Interviewer: What surface does this 77-residue minibinder cover on its target, a bacterial DUF2384 domain-containing protein?

The target is: MATLAPEAADRGAVLTAAVARIADLWQWNNGRLGQVLGLSPATVSRLRHGQARLDPASKSFEAGQFLLRLFRSLDALLGSDDDAARRWLEADNLDLGGKPIDHVGTMRGLMGLCDYVDAWRARV

The starting binder is: MERRSERFLREVERMLSEAREAFERRGGSSKARKLIRYFLRFAVDYYVFDDDGDFDSDDLFDRYQRSFRRWLRALER

The predicted pose of the binder on its target:
Amino acid sequence: MATLAPEAADRGAVLTAAVARIADLWQWNNGRLGQVLGLSPATVSRLRHGQARLDPASKSFEAGQFLLRLFRSLDALLGSDDDAARRWLEADNLDLGGKPIDHVGTMRGLMGLCDYVDAWRARV
Amino acid sequence: MERRSERFLREVERMLSEAREAFERRGGSSKARKLIRYFLRFAVDYYVFDDDGDFDSDDLFDRYQRSFRRWLRALER
């Protein structure tokens, strides 16, 4: 019998804390983070207070991974300026046909944002 | 004797608790945001996998533990 690897068993806890901290830095309320994760604001509240964990097998976990990728890419592009990141998410973007923040509620939209920011990073 | 990976997970959980507490206590101060950001860089490498292809949990653990301690000491100044 193989011993369960602790890293695999606790991936939910670390990603949960990561998305909660992104929401803290970007000043997202539980409704906004819930839109990204496909979870109710009540469930998000429990996640942010360490009372629940994302299930690694869930689509919510996958969305959290892409949110973390978006954070990394945008943070690198904007020089670790959280106010700039918040403004970027809320500003109309002609390439995206609207505000980037309006794309985070679907997996396709979130993945597209990651690709878009990475393409901009490659130009610099 | 405790395995290195089990010790790694306990250290990660400690880092999570400290980052949350720092943000709550400091109200999003510059120092609290720097600690949280450092944790987020660790989380990126741990979850999203290194794009360069090589993951060695012992090397990753040692690198992040040393860097996290440096940041924590700087924050406590």

Designer: It covers a mostly helical face, where nonpolar target residues such as V14, A18, L25 and L68 lie among charged ones such as D10, R21 and D75. The binder's first two helices make the contacts. All structures and outcomes here are computed, with no experimental check.

Interviewer: Could I to K at position 36 give the binder a tighter hold?

Designer: No, the predicted hold is far looser. On the binder's second helix, I36 rests against target R21 and L25. Lysine leaves no reliable pose, plausibly because its positive charge suits neither neighbour.

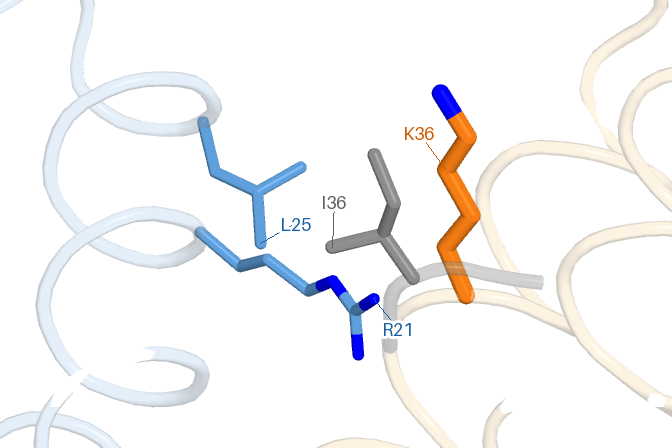
I to K at position 36, with the old side chain gray, the new one orange, and target R21 and L25 blue. Throughout, dashed lines are the polar contacts of just the one model drawn; the discussion ignores those that don't recur across predictions.

Interviewer: Does L to I at position 16, with Y to F at position 47, make binding less effective?

Designer: No, far more effective in the prediction, and this becomes the working design. On the first helix, L16 only grazes target A17, whereas isoleucine meets both A13 and A17. On the second, F47 gives up tyrosine's hydrogen bonds to the target backbone but still nestles among target R11, V14, L15, F61 and L68. The hydroxyl seems dispensable, though neither swap can take sole credit.

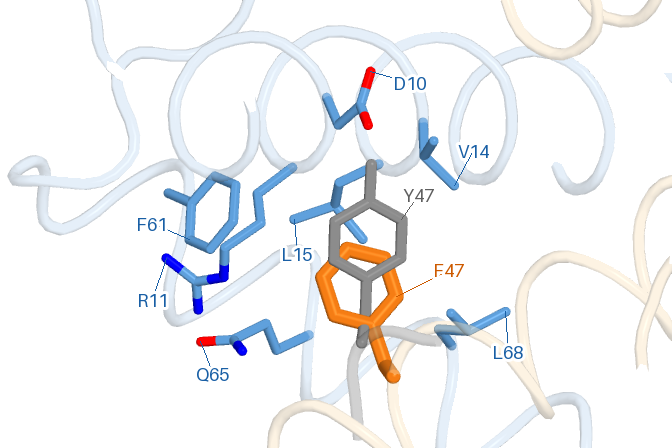
Y to F at position 47, among target R11, V14, L15, F61 and L68.

Interviewer: Does R to M at position 37, with L to Q at position 40, weaken or strengthen the association?

Designer: It greatly weakens the modelled association. Binder R37 forms salt bridges with target D75 and D82, while binder L40 sits among target A18, I22, L25 and F71. The variant has no dependable placement. Losing the charge, burying a polar amide, or both could be responsible.

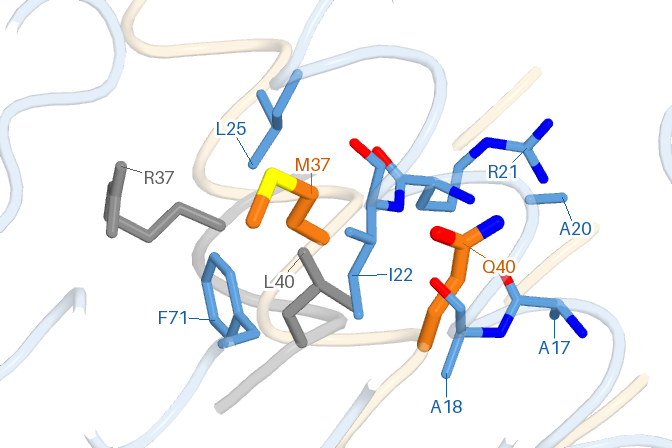
L to Q at position 40 and R to M at position 37, overlaid on the earlier pose near target A18, I22, L25 and F71.

Interviewer: After R to N at position 37 and F to M at position 42, does binding go down?

Designer: Yes, predicted binding drops sharply, and the pose is again uncertain. Binder F42 only brushes target V14, so suspicion falls on losing R37's salt bridges, although neither step isolates that change.

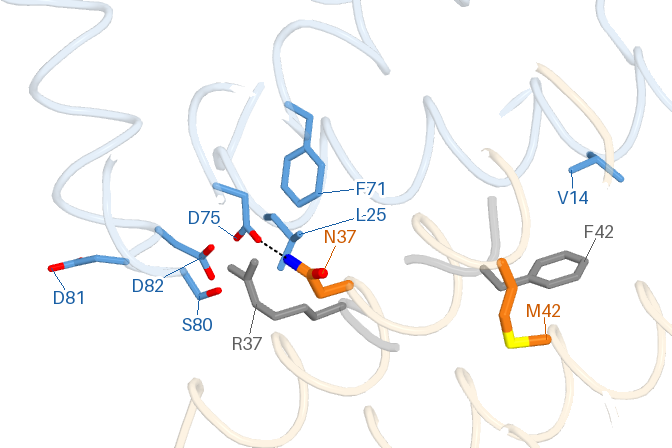
R to N at position 37 and F to M at position 42, with target V14, D75, S80 and D82.

Interviewer: Your call on I to W at position 36: keep, cut or indifferent?

Designer: Cut; computed binding is much worse. Tryptophan retains target R21 but loses L25, and binder F23 comes away from target D24. The ring is probably too bulky here.

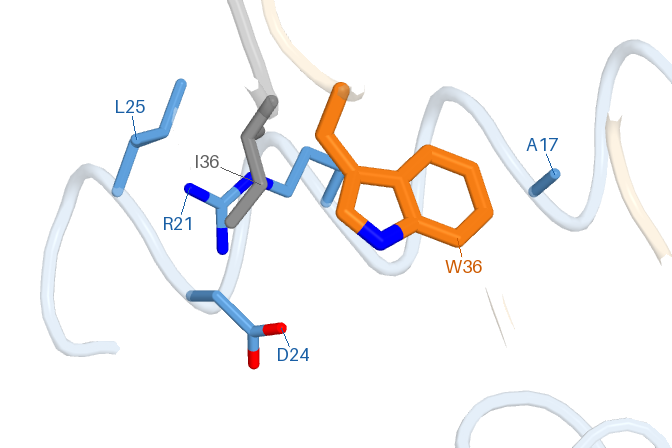
I to W at position 36, beside target R21, D24 and L25.

Interviewer: Could F to L at position 39 tighten the hold?

Designer: No, a far looser hold is expected. From the second helix, F39 covers target A17, A18 and R21. Leucine makes no lasting contact, and the binder shifts. Alanines offer little side chain to meet, so the ring's reach may be essential.

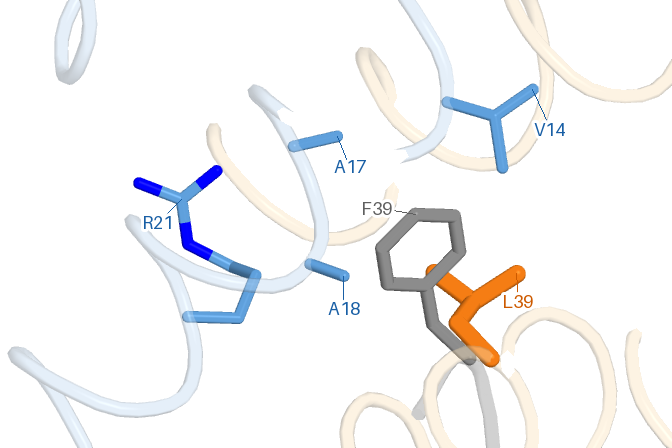
F to L at position 39, with target V14, A17, A18 and R21.

Interviewer: Is the binder less effective with E to K at position 13 alongside F to L at position 39?

Designer: Yes, it is predicted to bind less well than the working design. Position 13, on the first helix, trades a salt bridge with target R53 for one with target D10, though lysine remains near that positive arginine. Binder L39 still finds no steady partner. The loss is milder than with leucine alone, suggesting partial compensation.

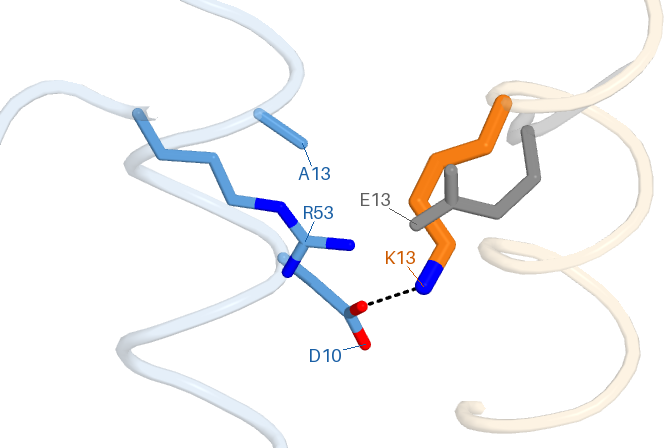
E to K at position 13, near target D10, A13 and R53.

Interviewer: Do V to L at position 12 and E to L at position 13 weaken or strengthen the association?

Designer: They strengthen it in the prediction, and both carry forward. Binder L12 settles against target V14, which valine hardly reaches. Binder L13 exchanges the salt bridge for contact with target D10 and V14. Together they appear to enclose that nonpolar valine better.

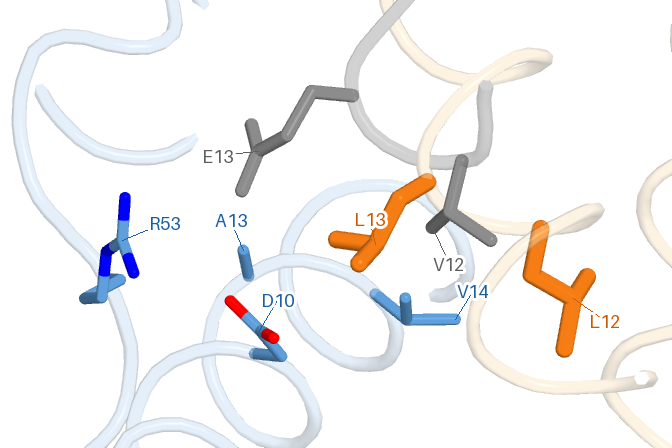
V to L at position 12 and E to L at position 13, with target D10, A13, V14 and R53.

Interviewer: Does binding fall after R to A at position 10?

Designer: Yes, modelled binding falls. Neither residue has a steady target contact, yet binder L9, L12 and L13 each lose one. The effect may be indirect, through the seating of the first helix.

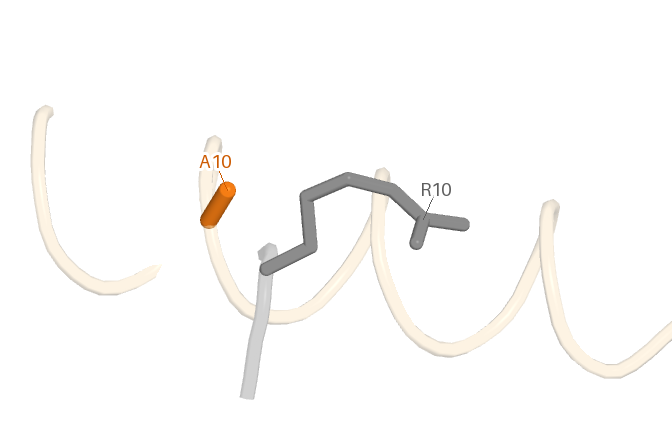
R to A at position 10, with the old binder overlaid on the new pose.

Interviewer: Keep, cut or indifferent on V to F at position 44?

Designer: Cut; predicted binding worsens. On the second helix, V44 touches target L68 and R72, and phenylalanine adds target R69. However, binder L9 and L12 lose contacts, and binder R41 approaches the like-charged target R72. Accommodating the ring may cost more than it gains.

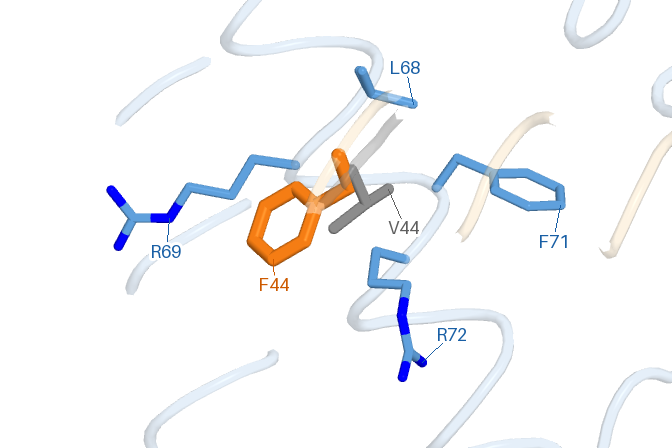
V to F at position 44, beside target L68, R69, F71 and R72.

Interviewer: Could I to M at position 36 give a tighter hold?

Designer: No, the computed hold is looser. Methionine still meets target R21 and L25, while first-helix contacts rearrange. Taken with lysine and tryptophan, this suggests the site prefers a compact, branched, nonpolar side chain.

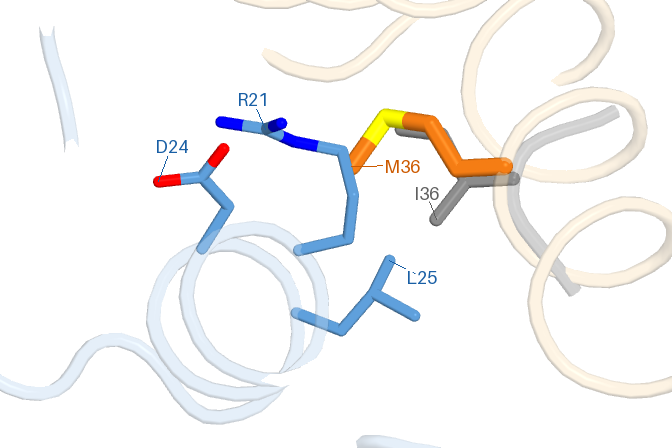
I to M at position 36, with target R21, D24 and L25.

Interviewer: Do L to F at position 9 and I to M at position 16 make binding less effective?

Designer: Yes, far less, by prediction. Position 9 keeps target D10 and trades R11 for V14. Methionine loses isoleucine's contacts with target A13, V14 and A17, and binder L12 and L13 both leave target V14. The ring may displace them, but the swaps cannot be separated.

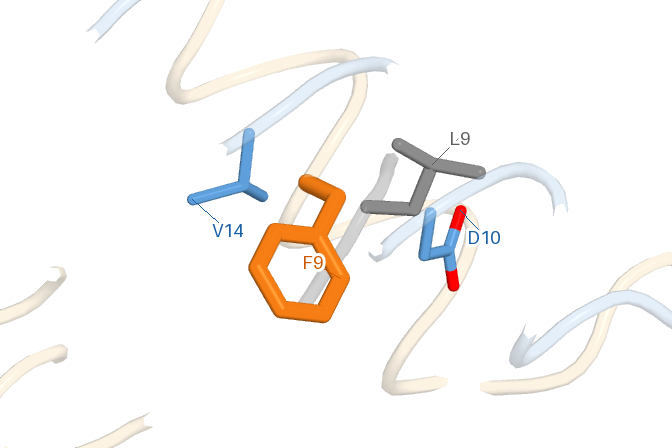
L to F at position 9, near target D10 and V14, with the old binder overlaid on the new pose.

Interviewer: Is the association weaker or stronger with F to K at position 39 and F to Y at position 49?

Designer: Much weaker, as modelled. Binder Y49 hydrogen-bonds to target R72, which phenylalanine simply leans on, but binder K39 loses the contacts with target A17, A18 and R21. That echoes leucine at 39, making the missing ring a likely cause.

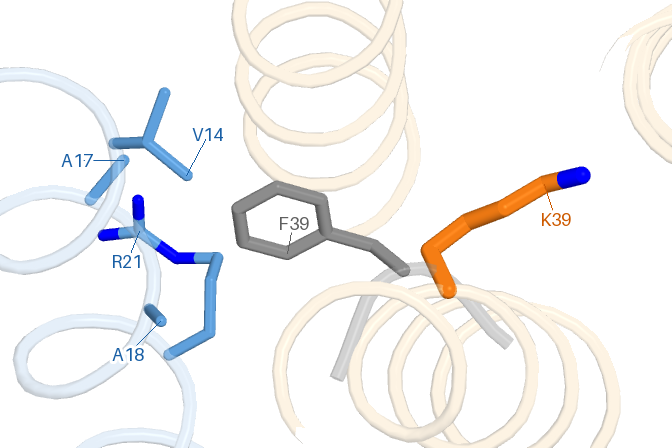
F to K at position 39, with target V14, A17, A18 and R21.

Interviewer: After D to M at position 56, does binding go down?

Designer: No, predicted binding goes up, and the swap joins the working design. This loop position has no steady target contact before or after, and binder Y46 loses a hydrogen bond to target R11. The contacts do not explain the gain.

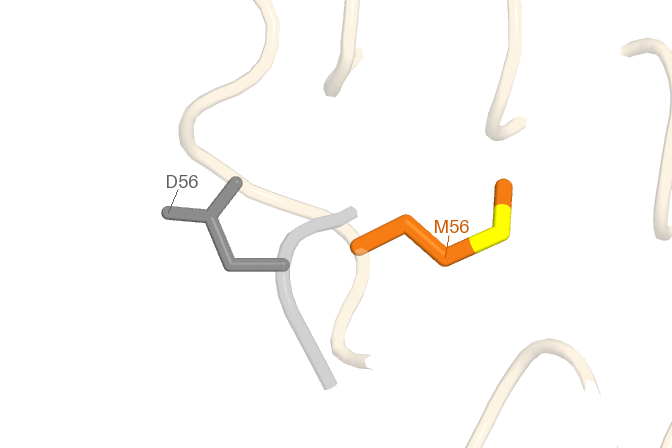
D to M at position 56 of the binder.

Interviewer: What is your call on A to V at position 43 with D to E at position 59?

Designer: Cut; expected binding is far worse. On the second helix, A43 lightly touches target V14, A18 and L68. Valine presses on V14 alone, and binder L9, L12 and I16 lose contacts. Position 59, on the third helix, stays off the interface, so crowding at 43 is the likelier explanation.

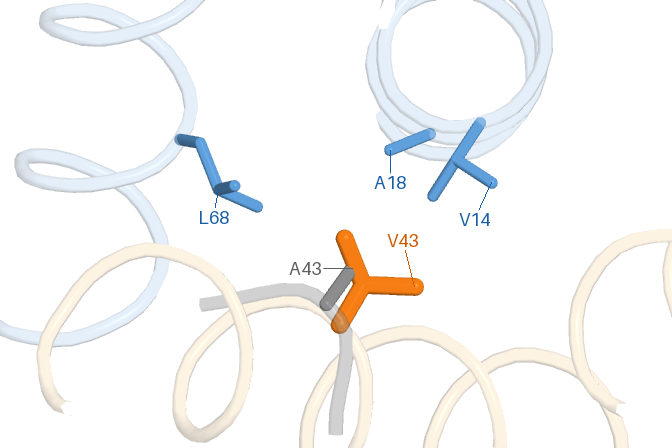
A to V at position 43, facing target V14, A18 and L68.

Interviewer: Could S to E at position 5 and Y to Q at position 64 tighten the hold?

Designer: No, the predicted hold is much looser. Binder S5 skims target E7; glutamate has no stable contact and might be repelled. Position 64 engages the target in neither form, though tyrosine could support the binder's fold. The cause remains unclear.

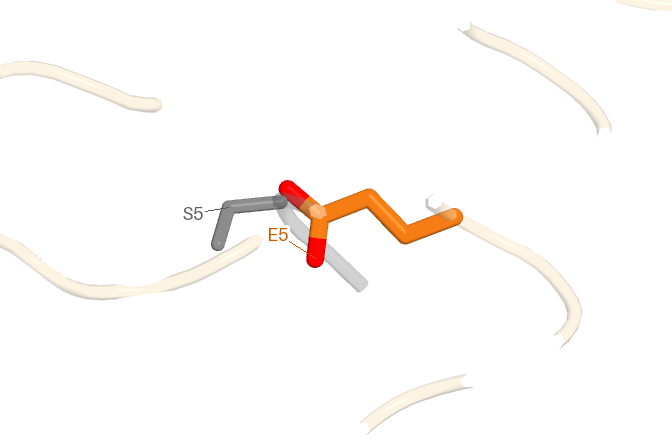
S to E at position 5, with the old binder overlaid on the new pose.

Interviewer: With binder M56 now in place, does V to F at position 44 make binding less effective?

Designer: No, it is about equally effective in the prediction, so valine stays. The ring again adds target R69 to L68 and R72, but this time the first helix keeps its contacts, which may explain why it is tolerated.

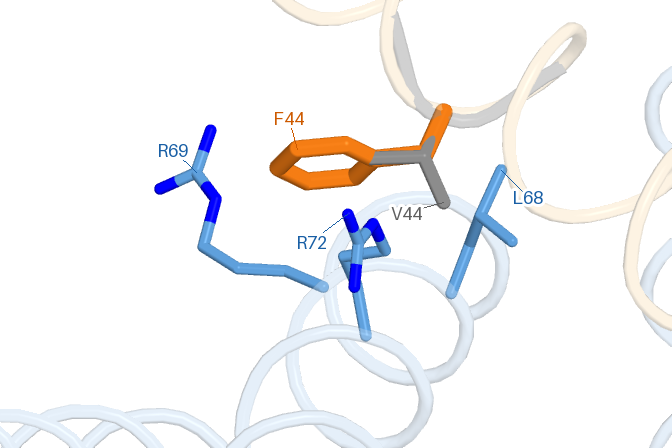
V to F at position 44, with target L68, R69 and R72.

Interviewer: Which design comes out best overall?

Designer: The binder carrying L12, L13, I16, F47 and M56, which is predicted to bind far better than the start, with a confidently modelled interface.

Its sequence is: MERRSERFLRELLRMISEAREAFERRGGSSKARKLIRYFLRFAVDYFVFDDDGDFMSDDLFDRYQRSFRRWLRALER

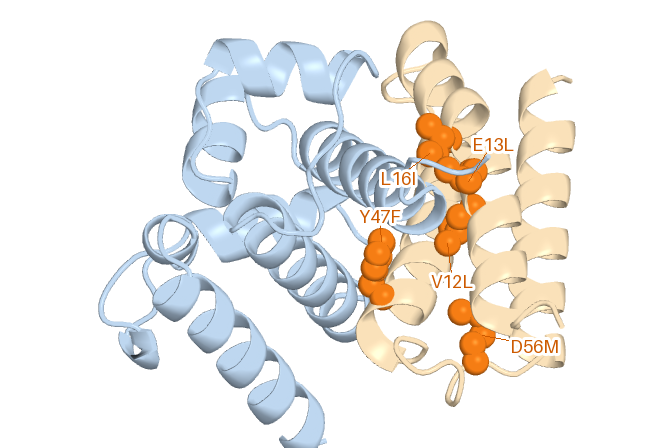
The whole final complex, with the target pale blue, the binder pale orange, and side chains that differ from the start as orange spheres.

Interviewer: So what does this target want from a binder?

Designer: The predictions favor a closely fitted nonpolar face on the binder's second helix: branched I36, aromatic F39 over target A17 and A18, aliphatic L40, and F47 against target L15, F61 and L68. Position 43 probably needs to stay small, and valine suffices at 44. Alongside, they favor a positive R37 facing target D75 and D82.

On the binder's first helix, they favor L9, L12, L13 and I16 gathered around target V14. Binder R10 and M56 also help without steady target contacts. Support for positions changed only in pairs is less direct. The predictions argue against putting charged or polar groups into the nonpolar face, removing the ring at 39, and adding bulk where the helices already fit closely.